The target, an isomerase from Streptomyces termitum (possibly a single domain of it): MPQIAVDHSAPLDRRGFALALHALLAEATGVPAAACTTRFRRVEEAFTGTGTAERAVAHVDIVLRYGRHDDAKRRISKAVLALLRGHLAPPGDARLSVEIRDFENSYVEG

The starting binder, a 113-residue nanobody (VHH): DVQLQASGGGSVQAGGSLRLSCVASQNSSTIVMWGWYRQVPGSQRERVALIAGMTIFYAGSVEGRFTISRDNAKNSIYLQMNNLKPEDSAVYYCRAFYGRWYWGQGTQVTVSS

Here is the predicted structure of the unmutated complex.
């Protein structure tokens, strides 16, 4: 049930990252890795800073059921950020970010 | 495949210390998560400590007493266990993630009162 979206222009080992991410979330949240879904979306164009820098980007948006303190979510986000950096293929200078949000009460899956 | 060799178990009196070591068969810098689990007979294995990047997760029952560390030059992680209690007695397992999870063989820790 964790829903993950990855927006990136940085080259990324997608499968390797998704497997490691799902394993990490299972350890950190107790939700089975099999319940995680990660979608990858290619960023066609990104502008950062003053708009003159052409720096690759990758952003991971993770949505989980509510009930965790911000400190717990921050610790998980830091671990995910490290995984993301380790799965850049090739390694490089990219602007990376991770956020964890809670599902709204309207969330349903089929 | 990753092969993991754990060592450093033994018997100590309550209040004592032990240091567990786990060596990986491959360059440990490629291991993305690495840690220690323990099992008491009749129970499920529980996470004791796990390194994921620069973030460390500890079980609440060991926080402040146990310290996990990683030395990539030696392809090793360690678990420094201080102020040991009888309830820390268990088989301790090293576990690493590289594409999938790998387990090492257990090392027995026995803490007597």
């Amino acid at each position: 049930m964790p829903q993950i979206a990855v927006d990136h222009s940085a080259p990324l080992d997608r499968r390797g990252f998704a497997l490691a991410l799902h394993a990490l979330l299972a350890e950190a949240t107790g939700v089975p890795a099999a319940a995680c879904t990660t979608r990858f979306r290619r960023v066609e164009e990104a502008f950062t800073g003053t708009g003159t820098a052409e720096r690759a980007v990758a952003h991971v948006d993770i949505v989980l059921r509510y009930g965790r303190h911000d400190d717990a979510k921050r610790r998980i986000s830091k671990a995910v950020l490290a995984l993301l950096r380790g799965h850049l293929a090739p390694p490089g200078d990219a602007r990376l970010s991770v956020e964890i949000r809670d599902f709204e009460n309207s969330y349903v899956e089929g | 495949d990753v092969q993991l060799q754990a060592s450093g178990g033994g018997s100590v009196q309550a209040g004592g210390s032990l240091r567990l070591s786990c060596v990986a068969s491959q360059n440990s810098s490629t291991i993305v998560m690495w840690g220690w689990y323990r099992q008491v007979p009749g129970s499920q294995r529980e996470r004791v400590a796990l390194i994921a990047g620069m973030t460390i997760f500890y079980a609440g029952s060991v926080e402040g007493r146990f310290t996990i560390s990683r030395d990539n030059a030696k392809n090793s992680i360690y678990l420094q266990m201080n102020n040991l209690k009888p309830e820390d007695s268990a088989v301790y397992y090293c576990r690493a993630f590289y594409g999938r999870w790998y387990w090492g063989q257990g090392t027995q820790v026995t803490v007597s009162s």

Residues are numbered sequentially along each chain, not by an antibody scheme. All structures here were computed, as was every verdict on whether an edit helped, hurt or preserved binding; nothing was measured.

The site lay on two helical stretches of the target and was mostly nonpolar, with charged residues such as E27 and R75 alongside. In the binder's CDR1, V32 rested on target L83, and M33 on A23 and L24. In CDR2, T55 lay against target R75 and A79, the I56 backbone hydrogen-bonded to R75, and F57 covered L24, A28 and A79. In CDR3, F97 sat on target L19, A20 and A23, and W101 on A23 and E27. The binder's Y37, R47, L50 and R95 also gathered around E27.

Each variant was made from the best design at the time, called the reference, beginning with the starting nanobody.

## Variant 1: R95L

In CDR3, R95 formed a salt bridge with target E27. The computed call on R95L: far worse. The variant could not be placed reliably on the target. Leucine has neither a charge nor a side-chain hydrogen bond donor, so the carboxylate probably lost an important partner.

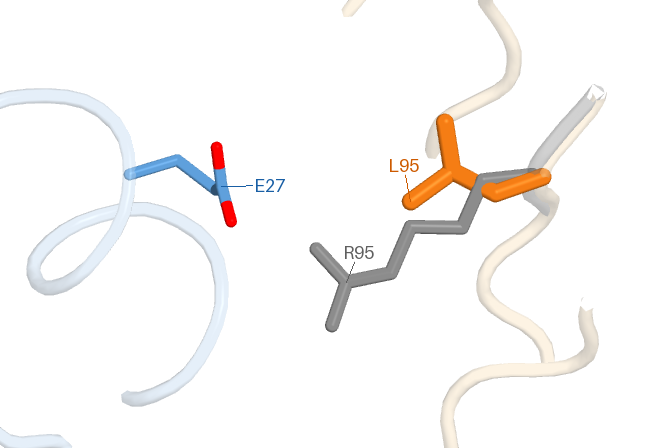
R95L by target E27, with the variant overlaid on the earlier pose and the old side chain in gray, the new in orange and the target in blue. Here and below, any dashes link polar atoms that lie close in one sampled model; the discussion ignores those that don't recur across predictions.

## Variant 2: V32M, A52D, F97Y

V32 touched target L83, A52 in CDR2 grazed L24 and A79, and F97 covered L19, A20 and A23. This variant's predicted affinity sank far below the reference, and no trustworthy complex emerged. An aspartate facing nonpolar residues is a plausible culprit, since burying an unpaired charge is costly, but the three edits could not be separated.

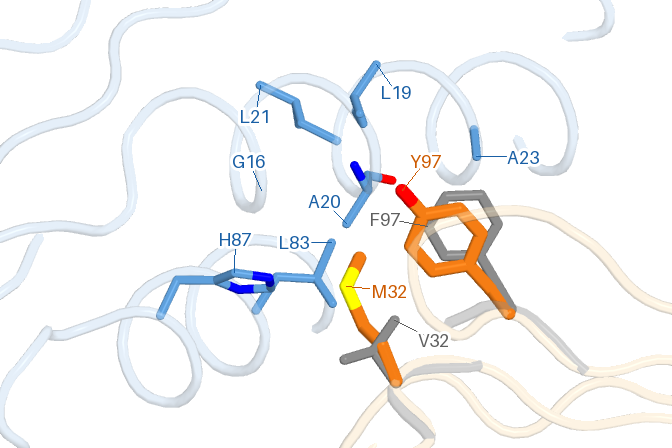
F97Y and V32M overlaid on the earlier pose, with target residues including L19, A20, A23 and L83.

## Variant 3: M33Y, A52V, F97M

M33 lay on target A23 and L24, A52 just reached L24 and A79, and F97 sat on L19, A20 and A23. The modelled effect on binding was strongly negative, and the binding geometry was left uncertain. A rigid tyrosine may have crowded the helix, or methionine may have replaced a flat ring poorly. The starting design remained the reference.

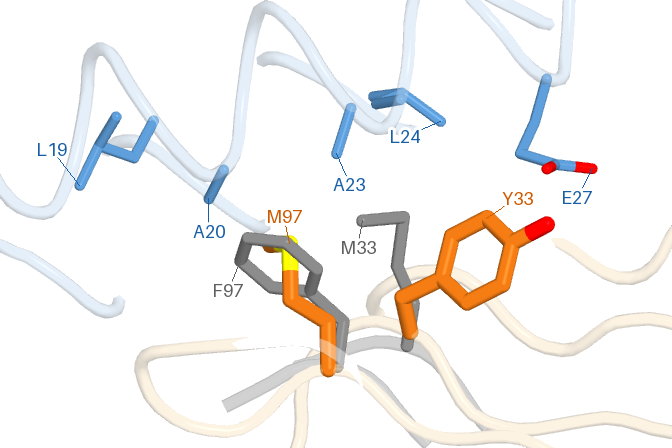
F97M and M33Y overlaid on the earlier pose, near target L19, A20, A23, L24 and E27.

## Variant 4: M33I, A52V, T55V

M33 contacted target A23 and L24, A52 skimmed L24 and A79, and T55 leaned on R75 and A79. Together the edits were a predicted gain for binding, and this variant became the reference.

I33 kept the methionine's partners, V52 settled against target A79 and L83, and V55 added K78 to R75 and A79. The binder's F57 also picked up R75. Valine is bulkier than alanine, and it matches threonine's shape with a methyl in place of the hydroxyl. Fuller nonpolar packing is therefore a likely explanation for the set as a whole.

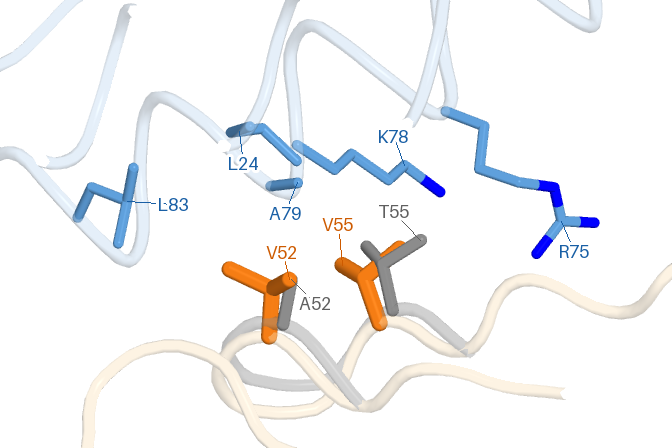
T55V and A52V with target L24, R75, K78, A79 and L83.

## Variant 5: V32L

In the new reference, V32 of CDR1 touched target L83 and H87. The V32L variant seemed, by prediction, to bind more strongly, and it took over as the reference.

L32 lay on target L83 and G86, and other contacts shifted with it. The binder's I33 moved from A23 and L24 to A20 and L83, F57 lost L24, and framework R47 gained a salt bridge to E27. The benefit may have come from leucine's longer reach, from this resettling, or from both.

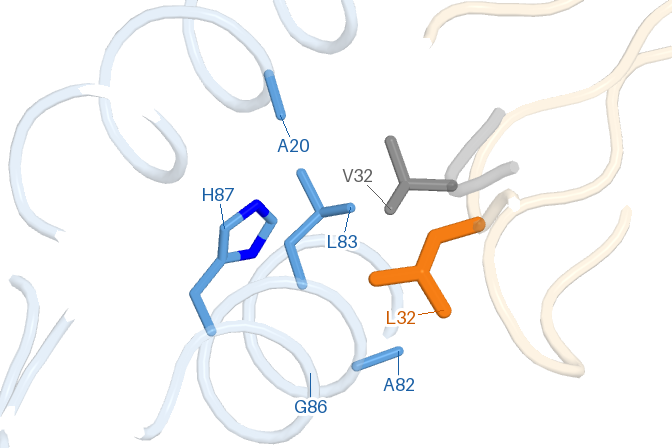
V32L among target A20, A82, L83, G86 and H87.

## Variant 6: I56A

I56 in CDR2 hydrogen-bonded to target R75 through its backbone. The computed call on I56A: no real difference, so the reference stayed. A56 made the same bond, and the binder's I33 regained target L24. A main-chain interaction can survive a change of side chain, which probably explains the tolerance.

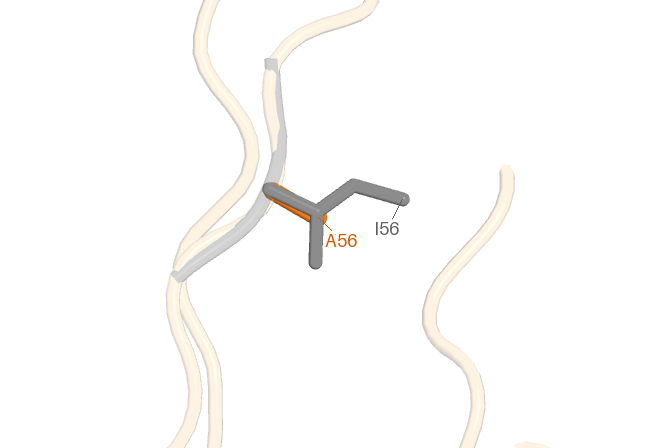
I56A, with no target residue near enough to draw.

## Variant 7: T30I

T30 in CDR1 had no consistent contact with the target. The T30I variant's predicted affinity stayed about level with the reference, and the edit was not kept. Isoleucine found no steady partner either, so its extra nonpolar surface presumably went unused.

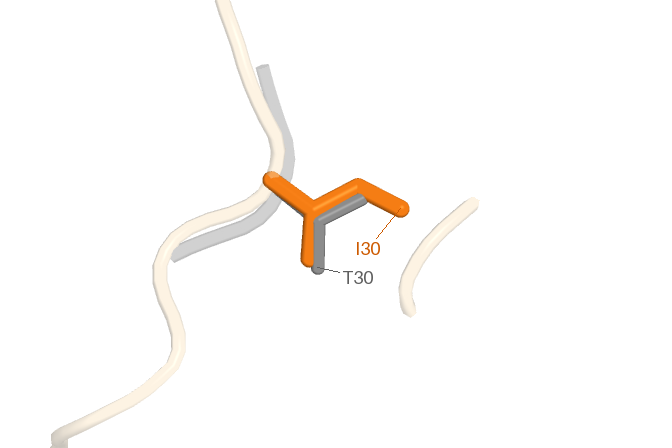
T30I, with no target residue in drawing range.

## Variant 8: I56Q, F57Q, F97R

The I56 backbone bonded to target R75, F57 lay across R75, I76 and A79, and F97 covered L19, A20 and A23. The expected effect of these edits on binding was heavily negative, and no dependable placement was found. Trading two aromatic rings for polar or charged groups probably undid the packing on both helical stretches, though each edit's share is unknown.

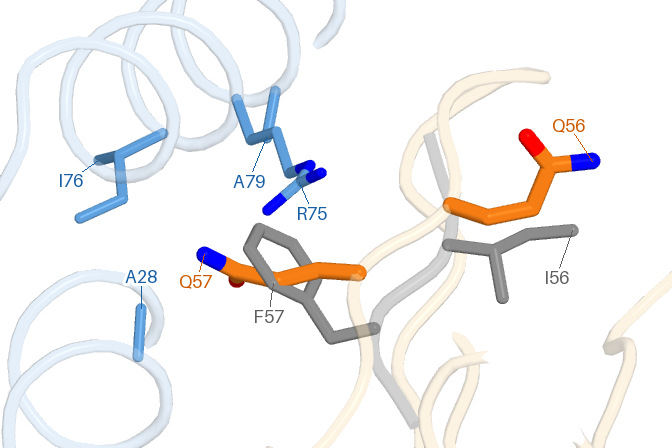
F57Q and I56Q with target A28, R75, I76 and A79.

## Variant 9: L50I

L50 in CDR2 rested against target E27. L50I was a predicted loss for binding. I50 still touched E27 and the binder's I33 gained L24, but the salt bridge from R47 to E27 disappeared. Isoleucine branches closer to the backbone than leucine, and that shape may have disturbed the arrangement around the glutamate.

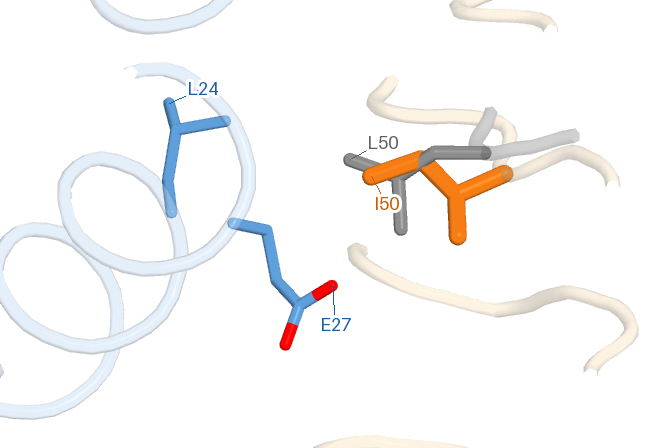
L50I next to target L24 and E27.

## Variant 10: L50M

The same leucine against target E27 was next changed to methionine. In the model, this variant appeared to bind about as strongly as the reference, which was retained. M50 kept the E27 contact, and nothing shifted elsewhere. A flexible, unbranched chain can probably follow leucine's path more easily than isoleucine can.

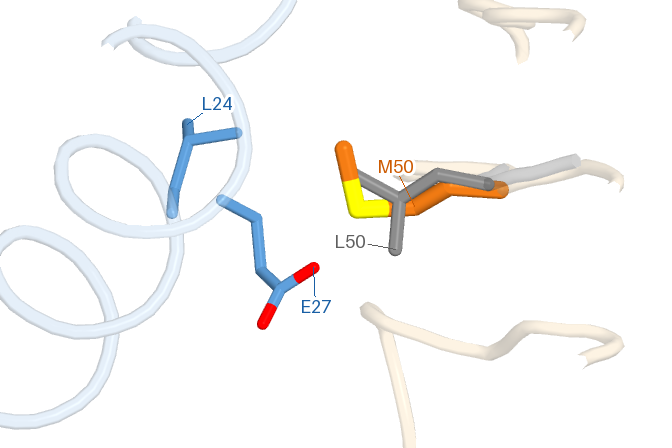
L50M next to target L24 and E27.

## Variant 11: W101F

W101 in CDR3 spanned target A23 and E27. The computed call on W101F: much worse. F101 held on to A23 but no longer reached E27, and the binder's R47 lost its salt bridge to that glutamate. Being aromatic was apparently not enough; the larger indole may both cover E27 and help hold it in place.

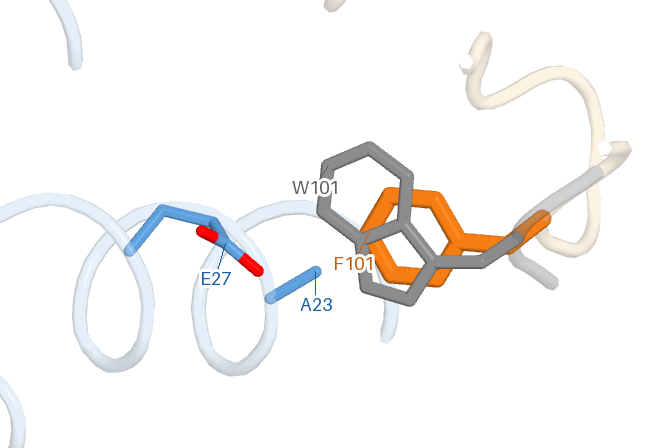
W101F with target A23 and E27.

## Variant 12: L32V, L50F, F97Y

L32 touched target L83 and G86, L50 touched E27, and F97 touched L19, A20 and A23. The variant's predicted affinity fell far below the reference.

V32 kept only L83, F50 reached A28 as well as E27, and Y97 lost L19. The binder's I33 slid from A20 and L83 back to A23 and L24, while V52 lost L83. Undoing the earlier V32L edit probably cost something, but the two aromatic edits may have contributed too.

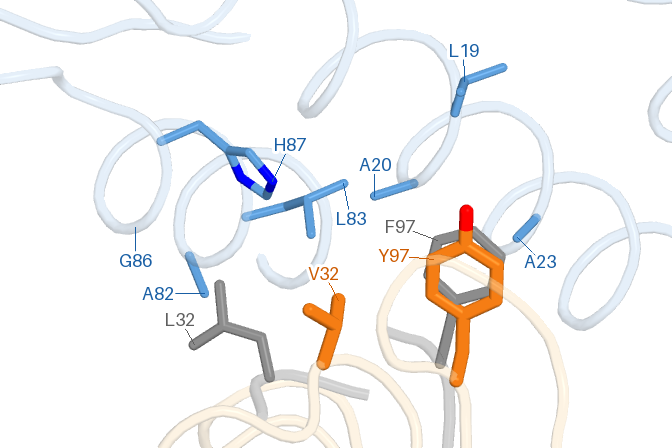
F97Y and L32V with target residues including L19, A20, A23, L83 and G86.

## Variant 13: R95Y

R95 was still paired with target E27 in a salt bridge. The modelled effect of R95Y on binding was negative. Y95 hydrogen-bonded to E27 and lay against it, and the binder's I33 gained L24. Taken with R95L, this suggests that a neutral donor can fill part of arginine's role, but that the positive charge matters.

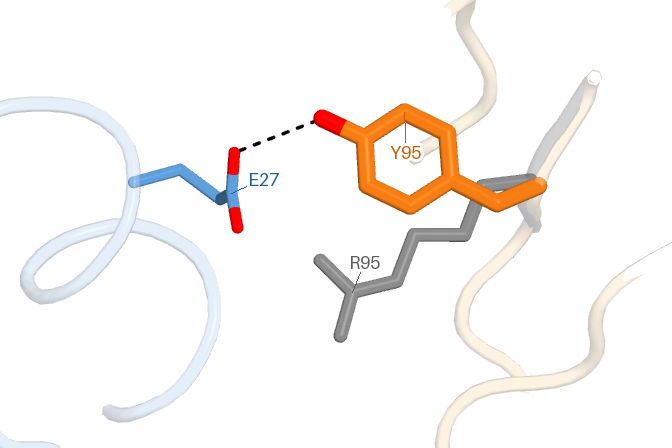
R95Y beside target E27.

## Variant 14: F57Y

F57 in CDR2 nestled against target R75, I76 and A79. F57Y was a large predicted loss for binding, with no credible bound arrangement to inspect. Tyrosine adds only a hydroxyl, so the ring tip probably sat where there was no room or no hydrogen-bonding partner for one.

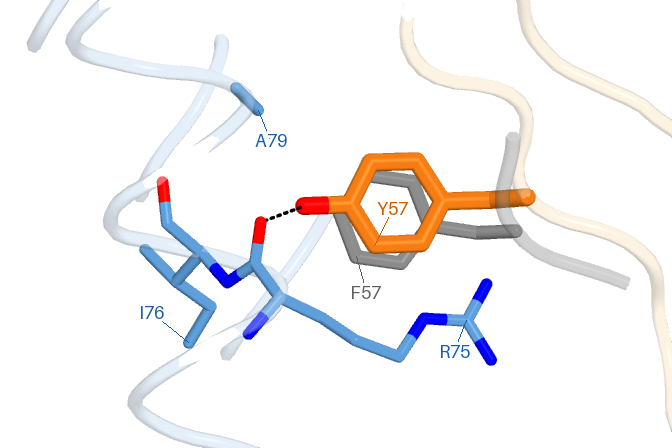
F57Y with target R75, I76 and A79.

## Variant 15: W34M

W34 in CDR1 made no lasting contact with the target. The W34M variant appeared to bind more strongly in the prediction, and it became the reference. M34 had no stable target contact either, so the contacts do not explain the gain. An indirect effect on how the neighbouring L32 and I33 are held is only a guess.

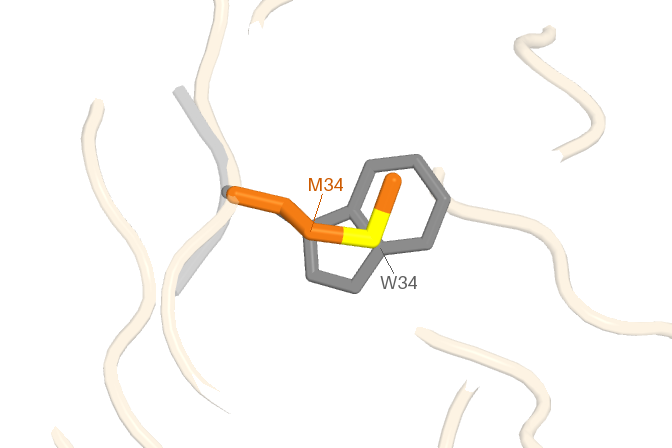
W34M, with no target residue close enough to show.

## Variant 16: V52A

By now, V52 in CDR2 sat against target L24, A79 and L83. The computed call on V52A: far worse. Alanine only brushed L24, A79 and A82, probably leaving a gap between the two helical stretches. This reversal isolated one edit from variant 4 and supported a real role for the valine, at least in this background.

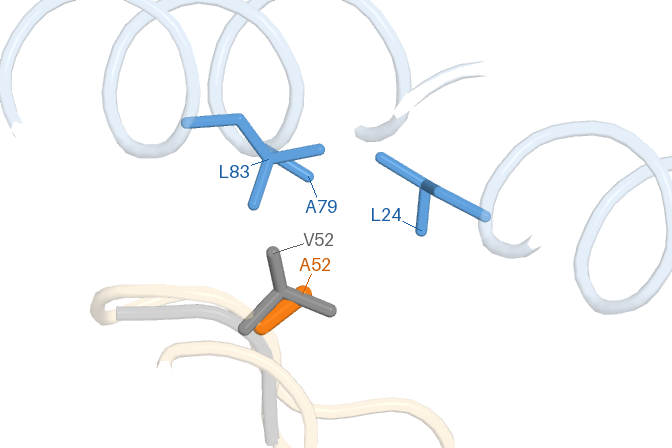
V52A with target L24, A79 and L83.

## Variant 17: I31L

I31 in CDR1 had no regular partner on the target. The I31L variant's affinity was expected to stay roughly level with the reference, so I31 was kept. Leucine did not engage the target steadily either, and exchanging isomers there presumably changed little.

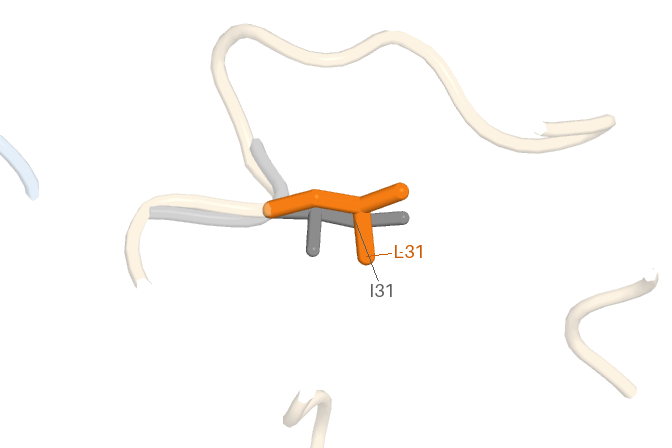
I31L, with no target residue near enough to include.

## Variant 18: L32R, I33V, V55D

L32 lay on target L83 and G86, I33 on A20 and L83, and V55 on K78 and A79. The predicted effect on binding was sharply negative, and the model gave no reliable complex. Two charges in place of nonpolar side chains, plus a shorter residue at 33, probably eroded the packing. Any attraction between D55 and target K78 did not rescue the combination.

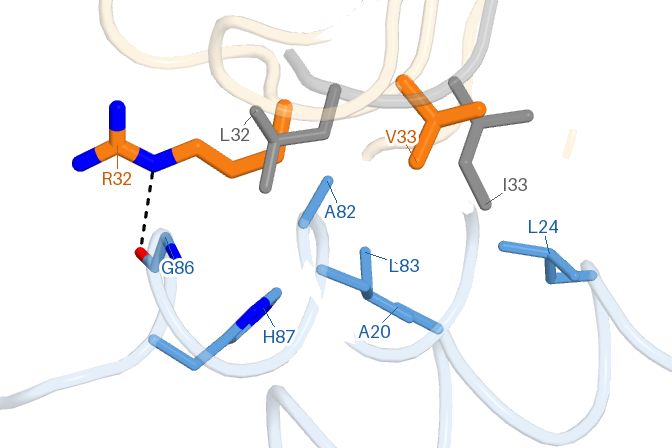
L32R and I33V with target residues including A20, L24, L83 and G86.

## Variant 19: L50R, V52F, V55I

Within CDR2, L50 touched target E27, V52 touched L24, A79 and L83, and V55 touched K78 and A79. The set was a major computed loss for binding and was not adopted. Its position on the target was too uncertain to read contacts from. All three edits add bulk, so crowding is plausible, and R50 would also bring another positive charge near the binder's R47 and R95.

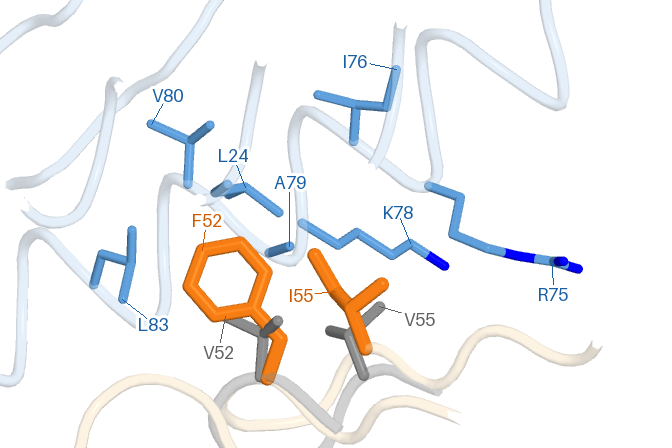
V52F and V55I overlaid on the earlier pose, with target residues including L24, K78, A79 and L83.

## The resulting design

The best design overall was variant 15: DVQLQASGGGSVQAGGSLRLSCVASQNSSTILIMGWYRQVPGSQRERVALIVGMVIFYAGSVEGRFTISRDNAKNSIYLQMNNLKPEDSAVYYCRAFYGRWYWGQGTQVTVSS

It carried V32L, M33I, W34M, A52V and T55V. It was predicted to bind far better than the starting nanobody, and its interface was modelled with confidence.

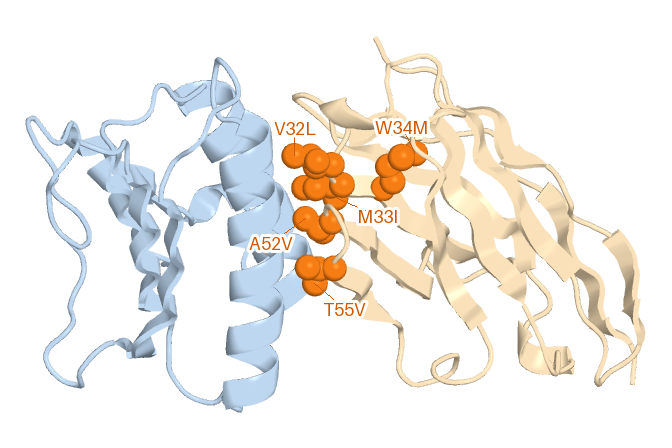
The whole final complex, with the target in pale blue, the binder in pale orange and the side chains changed from the start as orange spheres.

## What this target wants

The predictions favored a binder that surrounds target E27, with salt bridges from R47 and R95, a hydrogen bond from Y37, and cover from L50 and W101. Arginine was preferred at 95 and tryptophan at 101, while position 50 accepted leucine or methionine.

Across the rest of the site they favored closely fitting nonpolar side chains: leucine at 32 on target L83 and G86, valine at 52 against L24, A79 and L83, and phenylalanine at 57 on L24, R75, I76 and A79. The binder's I33, V55 and F97 completed this surface, though those positions were only ever edited in combinations. Methionine was favored at 34 without steady contact, and the single edits at 30, 31 and 56 made little difference.

The predictions argued against removing the charge at 95, shrinking 52 or 101, placing isoleucine at 50, or adding a hydroxyl at 57. Combinations that put charged residues on the nonpolar patches also fared badly every time.